# Nanobody replacements against a bacterial nucleotidyltransferase domain-containing protein

Target, a bacterial nucleotidyltransferase domain-containing protein: MNIINELVKIAKLDKEILALILFGSITRQENLNDSDVDICIILKSREYSAKHLSYKKLKYLKEFNLDIQIFQQLPIYIKKRVMKEGKILFCKDEDEMYKIAFKTMEEFTDFEHIYRDYLKEVAHAG

Starting nanobody, numbered sequentially along the chain: QVQLVESGGGLVQPGRSLRLSCAASGYTYPPIYMAWYRQAPGKQRELVASILLSLLPDYADSVKGRFTISRDNGKNTVYLQMNSLKPEDTAVYYCNVGDSRYWGQGTQVTVSS

Backbone model:
Amino acid sequence: MNIINELVKIAKLDKEILALILFGSITRQENLNDSDVDICIILKSREYSAKHLSYKKLKYLKEFNLDIQIFQQLPIYIKKRVMKEGKILFCKDEDEMYKIAFKTMEEFTDFEHIYRDYLKEVAHAG
Amino acid sequence: QVQLVESGGGLVQPGRSLRLSCAASGYTYPPIYMAWYRQAPGKQRELVASILLSLLPDYADSVKGRFTISRDNGKNTVYLQMNSLKPEDTAVYYCNVGDSRYWGQGTQVTVSS
Repeated sequence: MNIINELVKIAKLDKEILALILFGSITRQENLNDSDVDICIILKSREYSAKHLSYKKLKYLKEFNLDIQIFQQLPIYIKKRVMKEGKILFCKDEDEMYKIAFKTMEEFTDFEHIYRDYLKEVAHAG
Repeated sequence: QVQLVESGGGLVQPGRSLRLSCAASGYTYPPIYMAWYRQAPGKQRELVASILLSLLPDYADSVKGRFTISRDNGKNTVYLQMNSLKPEDTAVYYCNVGDSRYWGQGTQVTVSS
């Protein structure tokens, strides 16, 4: 509990951070997936290089013994799960958060259509 | 100790309205996603309406324009305003917060002449 509170205090001071989301849980085990996400950092909407995102992630991993991910680095299906299953530790701007959530759901819908079309083609070919 | 408590159901005539409420407790931090599902006898549970945060609602085609989902900001309470009710809306209504492991008892809505 204290480590989450410390993370929140420090993350609130980081001008690039929009929100901190509690996601994933050590209380539920999926034996085939060792990667649990305890904390997801959502950065403000702008262009970030892959190097910048990785550096931001490492900055927080060095200070906190938590499983920390950057939202902007996640695959779309994980982004969708963060939105559906996540709990808000804090959010600095609710309107910006809505825009990110809307874009995520829009992108997931496009992904889902493509994936369903692929599965139909594979089923016909079999 | 997550608990979901639905209320507001009842027996009503077609064309009438009901307002459902759901209190979600046992969460230290507010969920991003809340939703209403329904299950008619002999059918699968289906999504009726969902809301992200407090401002981004989405609806099943069968209820669009008749039902309104809303949420108290900062409270884990979600509402479903159901207008122009039809017999095909008869079901047990459940709320959910994006985790299919946790369901309440639901609240029965019966629309009948």

All structures and changes in binding described here were predicted by a model, not measured.

## 1. Y29I

The Y29I mutant underperformed the starting design in silico by a wide margin. In the binder's CDR1, Y29 had rested against L22 and L89, two strand residues of the target. With isoleucine there, the model could not place the nanobody reliably, so hydrophobicity alone was apparently no substitute for the tyrosine. The starting design remained the incumbent.

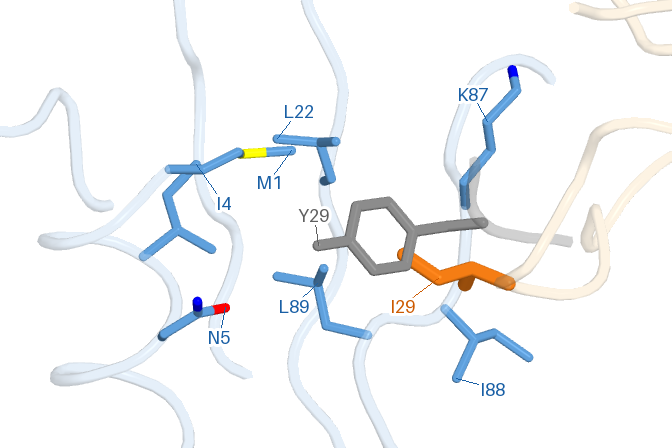
Y29I near target L22 and L89, with the old side chain in gray, the new one in orange and target residues in blue. Here and below, any dashes link polar atoms that lie close in one sampled model; the discussion ignores those that don't recur across predictions.

## 2. L53M/R101Y

L53M/R101Y performed about as well as the incumbent in silico and was not kept. In CDR2, L53 had contacted target M97 and Y98, whereas methionine lay against I88, E94 and M97. In CDR3, tyrosine removed a positive charge near target R28 and touched target I26. Relieving that repulsion brought no net gain in this pairing.

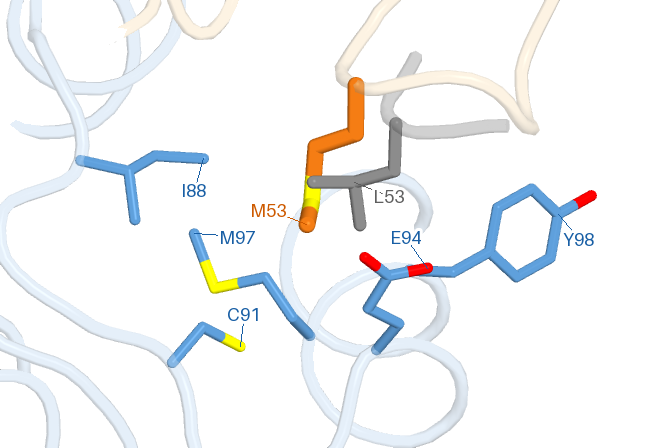
L53M with target I88, E94, M97 and Y98.

## 3. P30R/L55I

P30R/L55I outperformed the incumbent in silico and took its place. Arginine in CDR1 preserved the proline's main-chain hydrogen bond to target I88, while adding side-chain contact with I88 and a salt bridge to target E94. In CDR2, I55 leaned on target Y98 as the leucine had. The new charge pair was the likelier source of the gain, although the replacements were not separated.

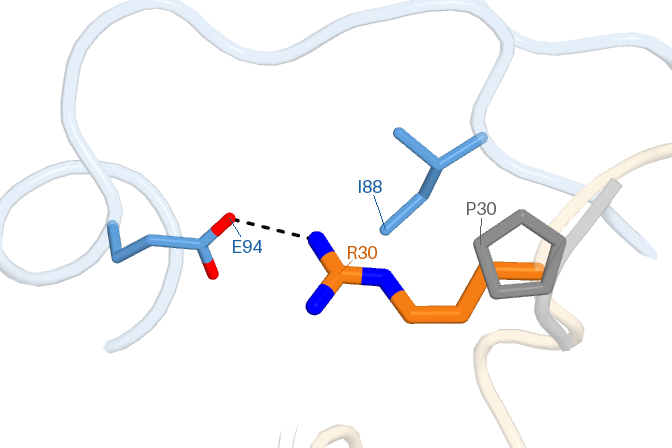
P30R with target I88 and E94.

## 4. R30D/G98A

The R30D/G98A mutant underperformed in silico and was discarded. Aspartate retained the main-chain bond to target I88 but lost the arginine's side-chain contacts with I88 and E94. In CDR3, G98 had only grazed target K84 and E85, and alanine made firmer contact with E85. Binder D99 gained a salt bridge to K84 but also approached the like-charged E85. Trading a base for an acid near E94 plausibly hurt, though the alanine may have contributed.

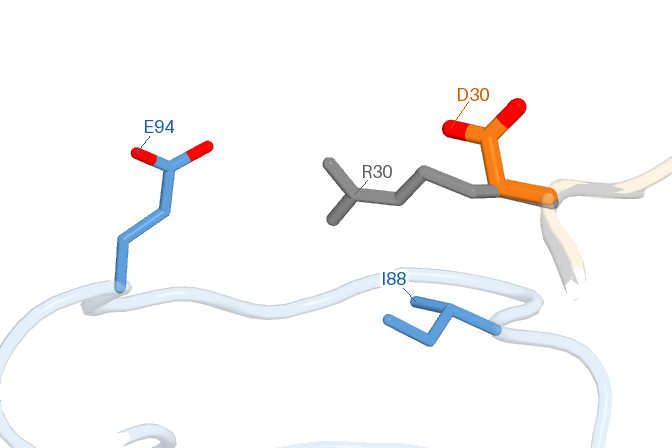
R30D with target I88 and E94.

## 5. I55F

In silico, I55F underperformed the incumbent severely and was dropped. Both isoleucine and phenylalanine lay against target Y98, so the contacts did not explain the loss. One possibility is that the rigid ring was too bulky for this part of CDR2.

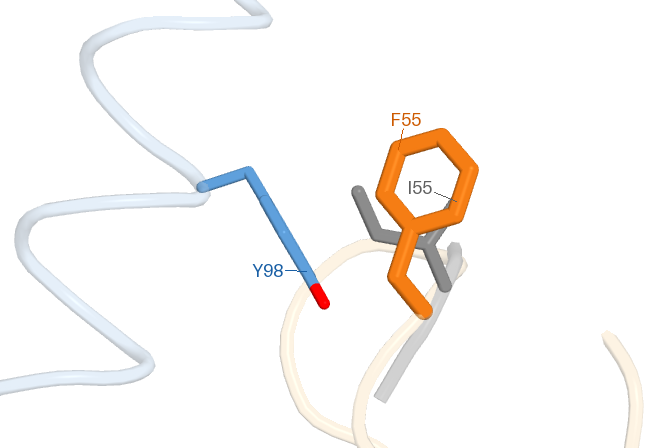
I55F beside target Y98.

## 6. G26E/I55E

G26E/I55E was level with the incumbent in silico and was not carried forward. Position 26 in CDR1 only brushed target Q29, whether glycine or glutamate. E55 maintained the contact with target Y98, and binder Y27 gained a hydrogen bond to target K87. At least in this pairing, position 55 tolerated a charge, suggesting that it was not tightly buried.

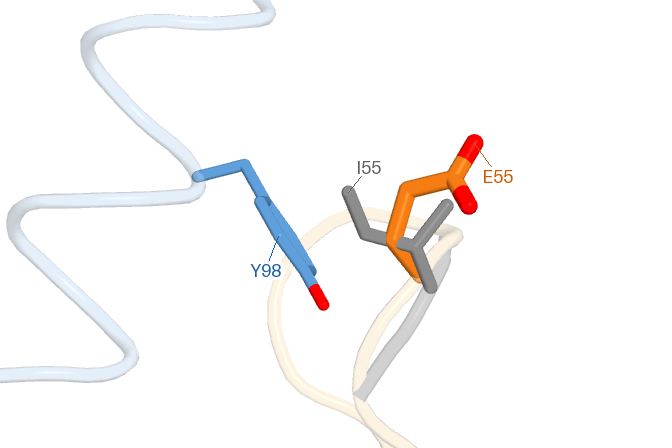
I55E beside target Y98.

## 7. P31L

P31L underperformed heavily in silico, leaving the incumbent in place. The CDR1 proline had made only slight contact with target G86 and K87, yet the leucine mutant had no dependable docked position. Proline restricts the backbone, and here it probably shaped the stretch in which binder residues 30 and 32 hydrogen-bonded to the target's main chain.

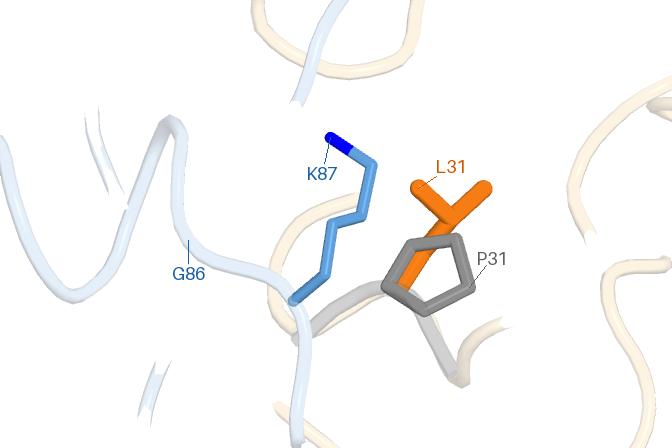
P31L with target G86 and K87.

## 8. I55T

With I55T, performance in silico was essentially unchanged, and isoleucine stayed. Threonine, branched like isoleucine but smaller and more polar, still touched target Y98. Together with the glutamate and phenylalanine results, this suggested that bulk mattered more than polarity at position 55.

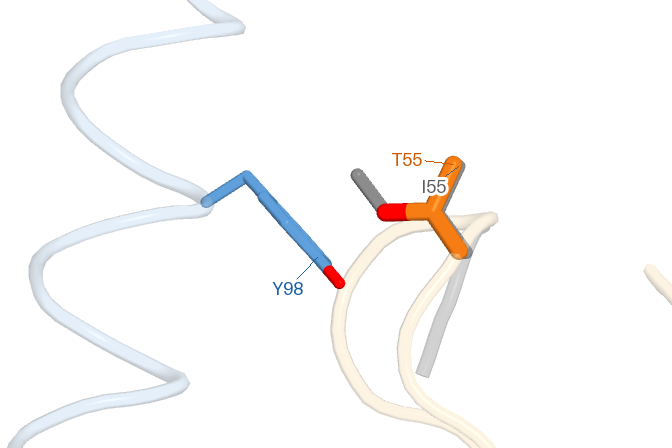
I55T beside target Y98.

## 9. Y27Q/G98I

The Y27Q/G98I mutant underperformed the incumbent in silico and was set aside. Glutamine in CDR1 lost the tyrosine's contact with target K87 and found no stable partner. I98 pressed against target K84 and E85, which glycine had scarcely reached. Binder D99 formed a salt bridge with target R28, and binder L56 exchanged target A101 for M105. The cost could have come from losing the aromatic ring, crowding CDR3, or both.

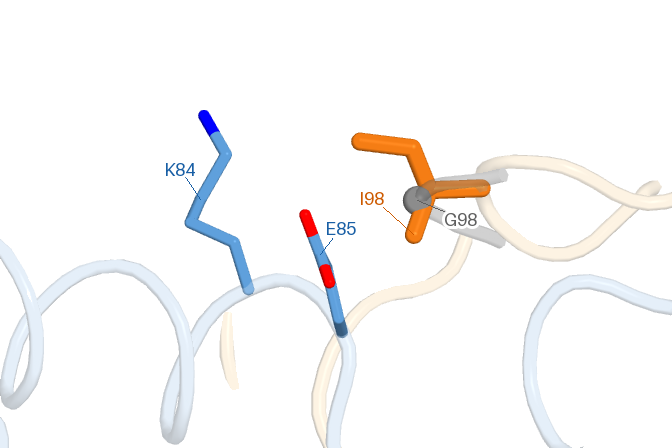
G98I with target K84 and E85.

## 10. Y29F/Y33F

Y29F/Y33F underperformed drastically in silico and was rejected. In the incumbent's CDR1, Y29 lay against target L22, K87 and L89, and Y33 against target K84. Removing just the two hydroxyl groups left the model unable to settle on a complex. Neither had shown a hydrogen bond to the target, so the contacts offered no explanation, and neither replacement could be singled out.

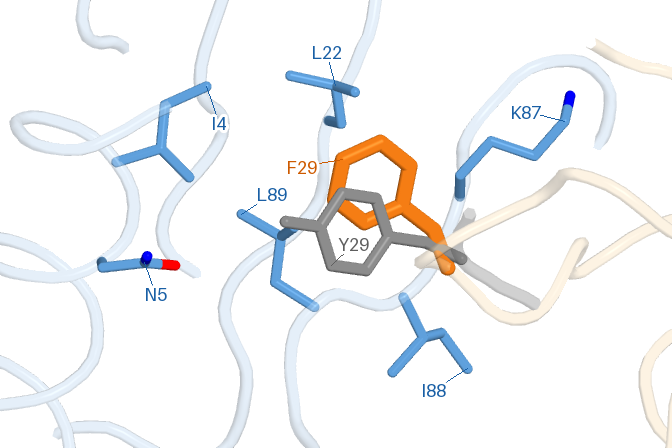
Y29F with target L22, K87, I88 and L89.

## 11. Y33T

Y33T outperformed the incumbent in silico and was carried forward alongside P30R/L55I. Threonine retained the tyrosine's contact with target K84 and added a hydrogen bond to the backbone of target M83. Binder L52 also gained contact with target A101, and binder V97 a backbone hydrogen bond to target K87. A short side chain with its hydroxyl near the main chain may have let the nanobody sit more snugly against this helix end.

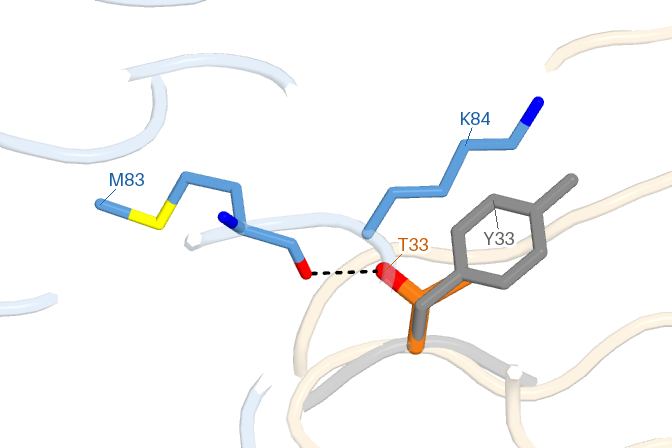
Y33T with target M83 and K84.

## 12. D99G/R101P

D99G/R101P made little difference in silico and was not adopted. In CDR3, D99 had lacked a consistent partner, and glycine merely skimmed target K84. R101 had been marginally in touch with target I26 and T27, whereas proline rested on target R28. Binder P31 and V97 both lost their contacts with target K87. Neither charged side chain seemed essential.

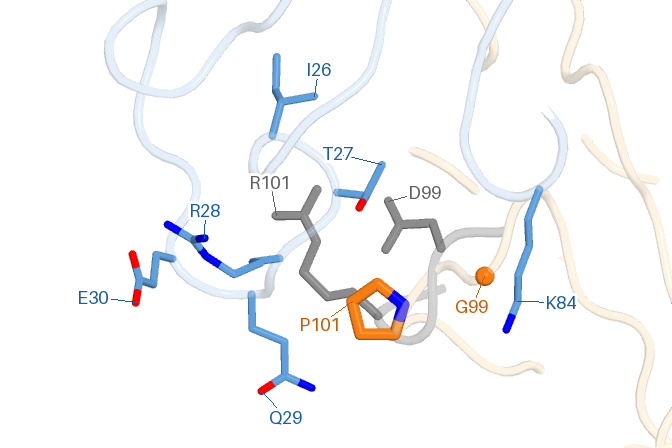
D99G/R101P with target I26, T27, R28 and K84.

## 13. L53Q

The L53Q mutant underperformed sharply in silico, and leucine was retained. L53 had nestled against target M97 and Y98, but glutamine made only glancing contact with those residues and E94. Its neighbors suffered too: binder L52 lost target M83, S54 lost its hydrogen bond to Y98, and L56 lost target A101. Since methionine had been tolerated in a double mutant, a nonpolar side chain here appeared to anchor CDR2.

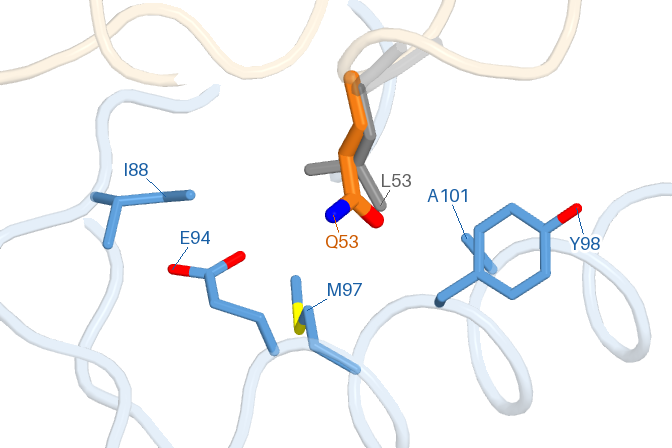
L53Q with target E94, M97 and Y98.

## 14. G98N/R101S

G98N/R101S underperformed in silico and did not displace the incumbent. Asparagine added a hydrogen bond to the backbone of target K84, while serine traded the arginine's faint contacts with target I26 and T27 for one with R28. Binder L52 and L56 lost target A101, with L56 gaining M105, and binder V97 lost its bond to target K87. Every mutant that replaced binder G98 had now fared worse, hinting that glycine suited the site, although each carried a second replacement.

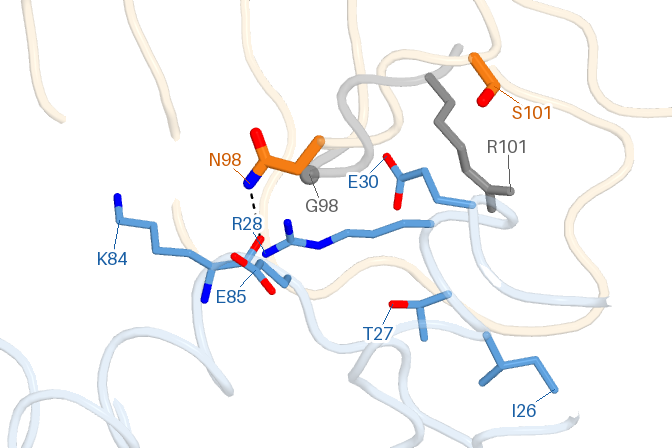
G98N/R101S with target I26, T27, R28, K84 and E85.

## 15. P31L

P31L, now made in the T33 background, underperformed the incumbent greatly in silico and was discarded. The proline had been lying against target K87, and leucine again yielded no reliable complex. The same result in both backgrounds strengthened the inference that proline held CDR1 in shape.

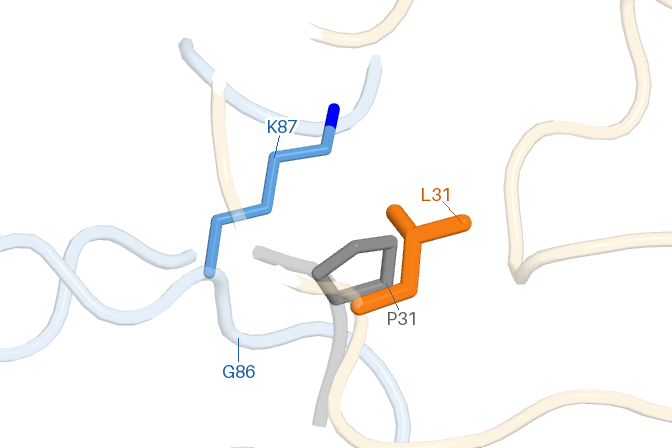
P31L with target G86 and K87.

## 16. L52V

L52V roughly matched the incumbent in silico and was not kept. In CDR2, leucine had spanned target M83, A101 and M105, whereas the shorter valine only just reached A101. Losing so much contact at no evident cost suggested that this position contributed less than its neighbor L53.

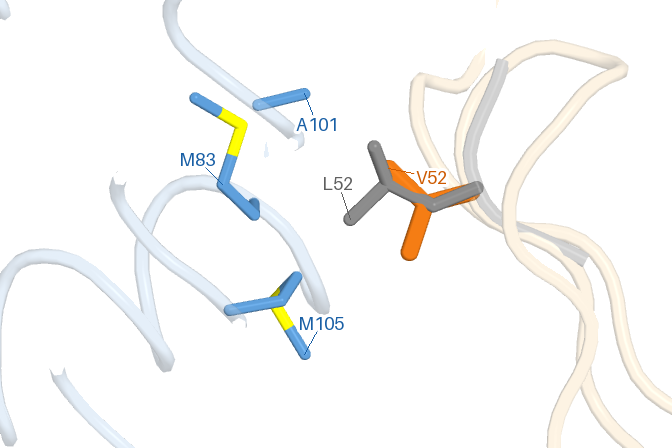
L52V with target M83, A101 and M105.

## 17. L52M

L52M was likewise neutral in silico, so leucine remained. Methionine preserved the contacts with target M83 and M105 but not A101. Elsewhere, binder Y102 met target R28, and binder R101 came near that same positive charge. Position 52 appeared to accept nonpolar side chains of varied length.

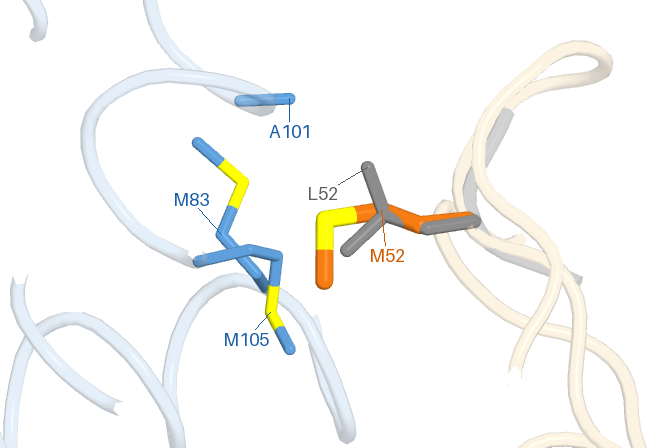
L52M with target M83, A101 and M105.

## 18. Y29G

The Y29G mutant outperformed the incumbent in silico and replaced it. Glycine gave up the tyrosine's packing against target L22, K87 and L89, coming only lightly into contact with K87 and I88. Binder T28 took up contact with L22, while binder L56 lost target A101. Glycine's flexibility may have allowed CDR1 to settle differently along the strand. Given the poor isoleucine and phenylalanine-containing mutants, loop conformation was a more plausible explanation than side-chain size alone.

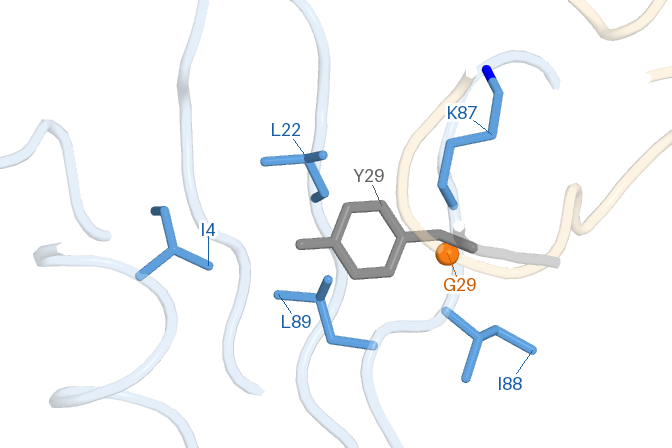
Y29G with target L22, K87, I88 and L89.

## The final design and the target's preferences

The best design overall carried Y29G/P30R/Y33T/L55I. It far outperformed the starting nanobody in silico, and its interface was predicted with confidence.

Final sequence: QVQLVESGGGLVQPGRSLRLSCAASGYTGRPITMAWYRQAPGKQRELVASILLSILPDYADSVKGRFTISRDNGKNTVYLQMNSLKPEDTAVYYCNVGDSRYWGQGTQVTVSS

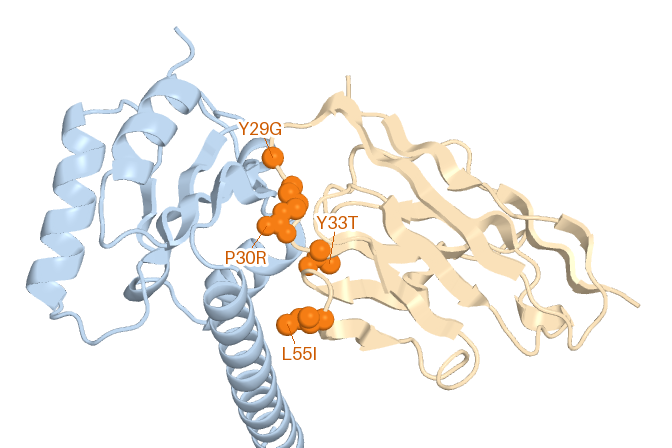
The whole final complex, with the target in pale blue, the binder in pale orange and the side chains that differ from the start as orange spheres.

The predictions favored a CDR1 that followed the target's main chain, with backbone hydrogen bonds from binder R30 to target I88 and from binder I32 to target G86. I32, which was never varied, also made nonpolar contacts with target I21, M83 and I88. Around these anchors, the preferred residues were glycine at 29, proline at 31 and a small hydroxyl-bearing threonine at 33. Arginine at 30, paired with target E94, and tyrosine at 27, against target K87, also looked useful, though that evidence came from double mutants.

In CDR2, the predictions favored a hydrophobic residue at 53 against target M97 and Y98. Binder S54 and framework N73 hydrogen-bonded to Y98, and L56 contacted target F102, but none of the three was varied. Position 52 accepted leucine, valine or methionine, and position 55 tolerated both polar and aliphatic side chains.

The clearest things to avoid, by these predictions, were isoleucine at 29, leucine at 31, glutamine at 53, phenylalanine at 55 and the Y29F/Y33F pair. Less certainly, they argued against an acid at 30 or any side chain at binder position 98. Extra CDR3 contacts with target K84, E85 or R28 were not in themselves enough to improve predicted binding.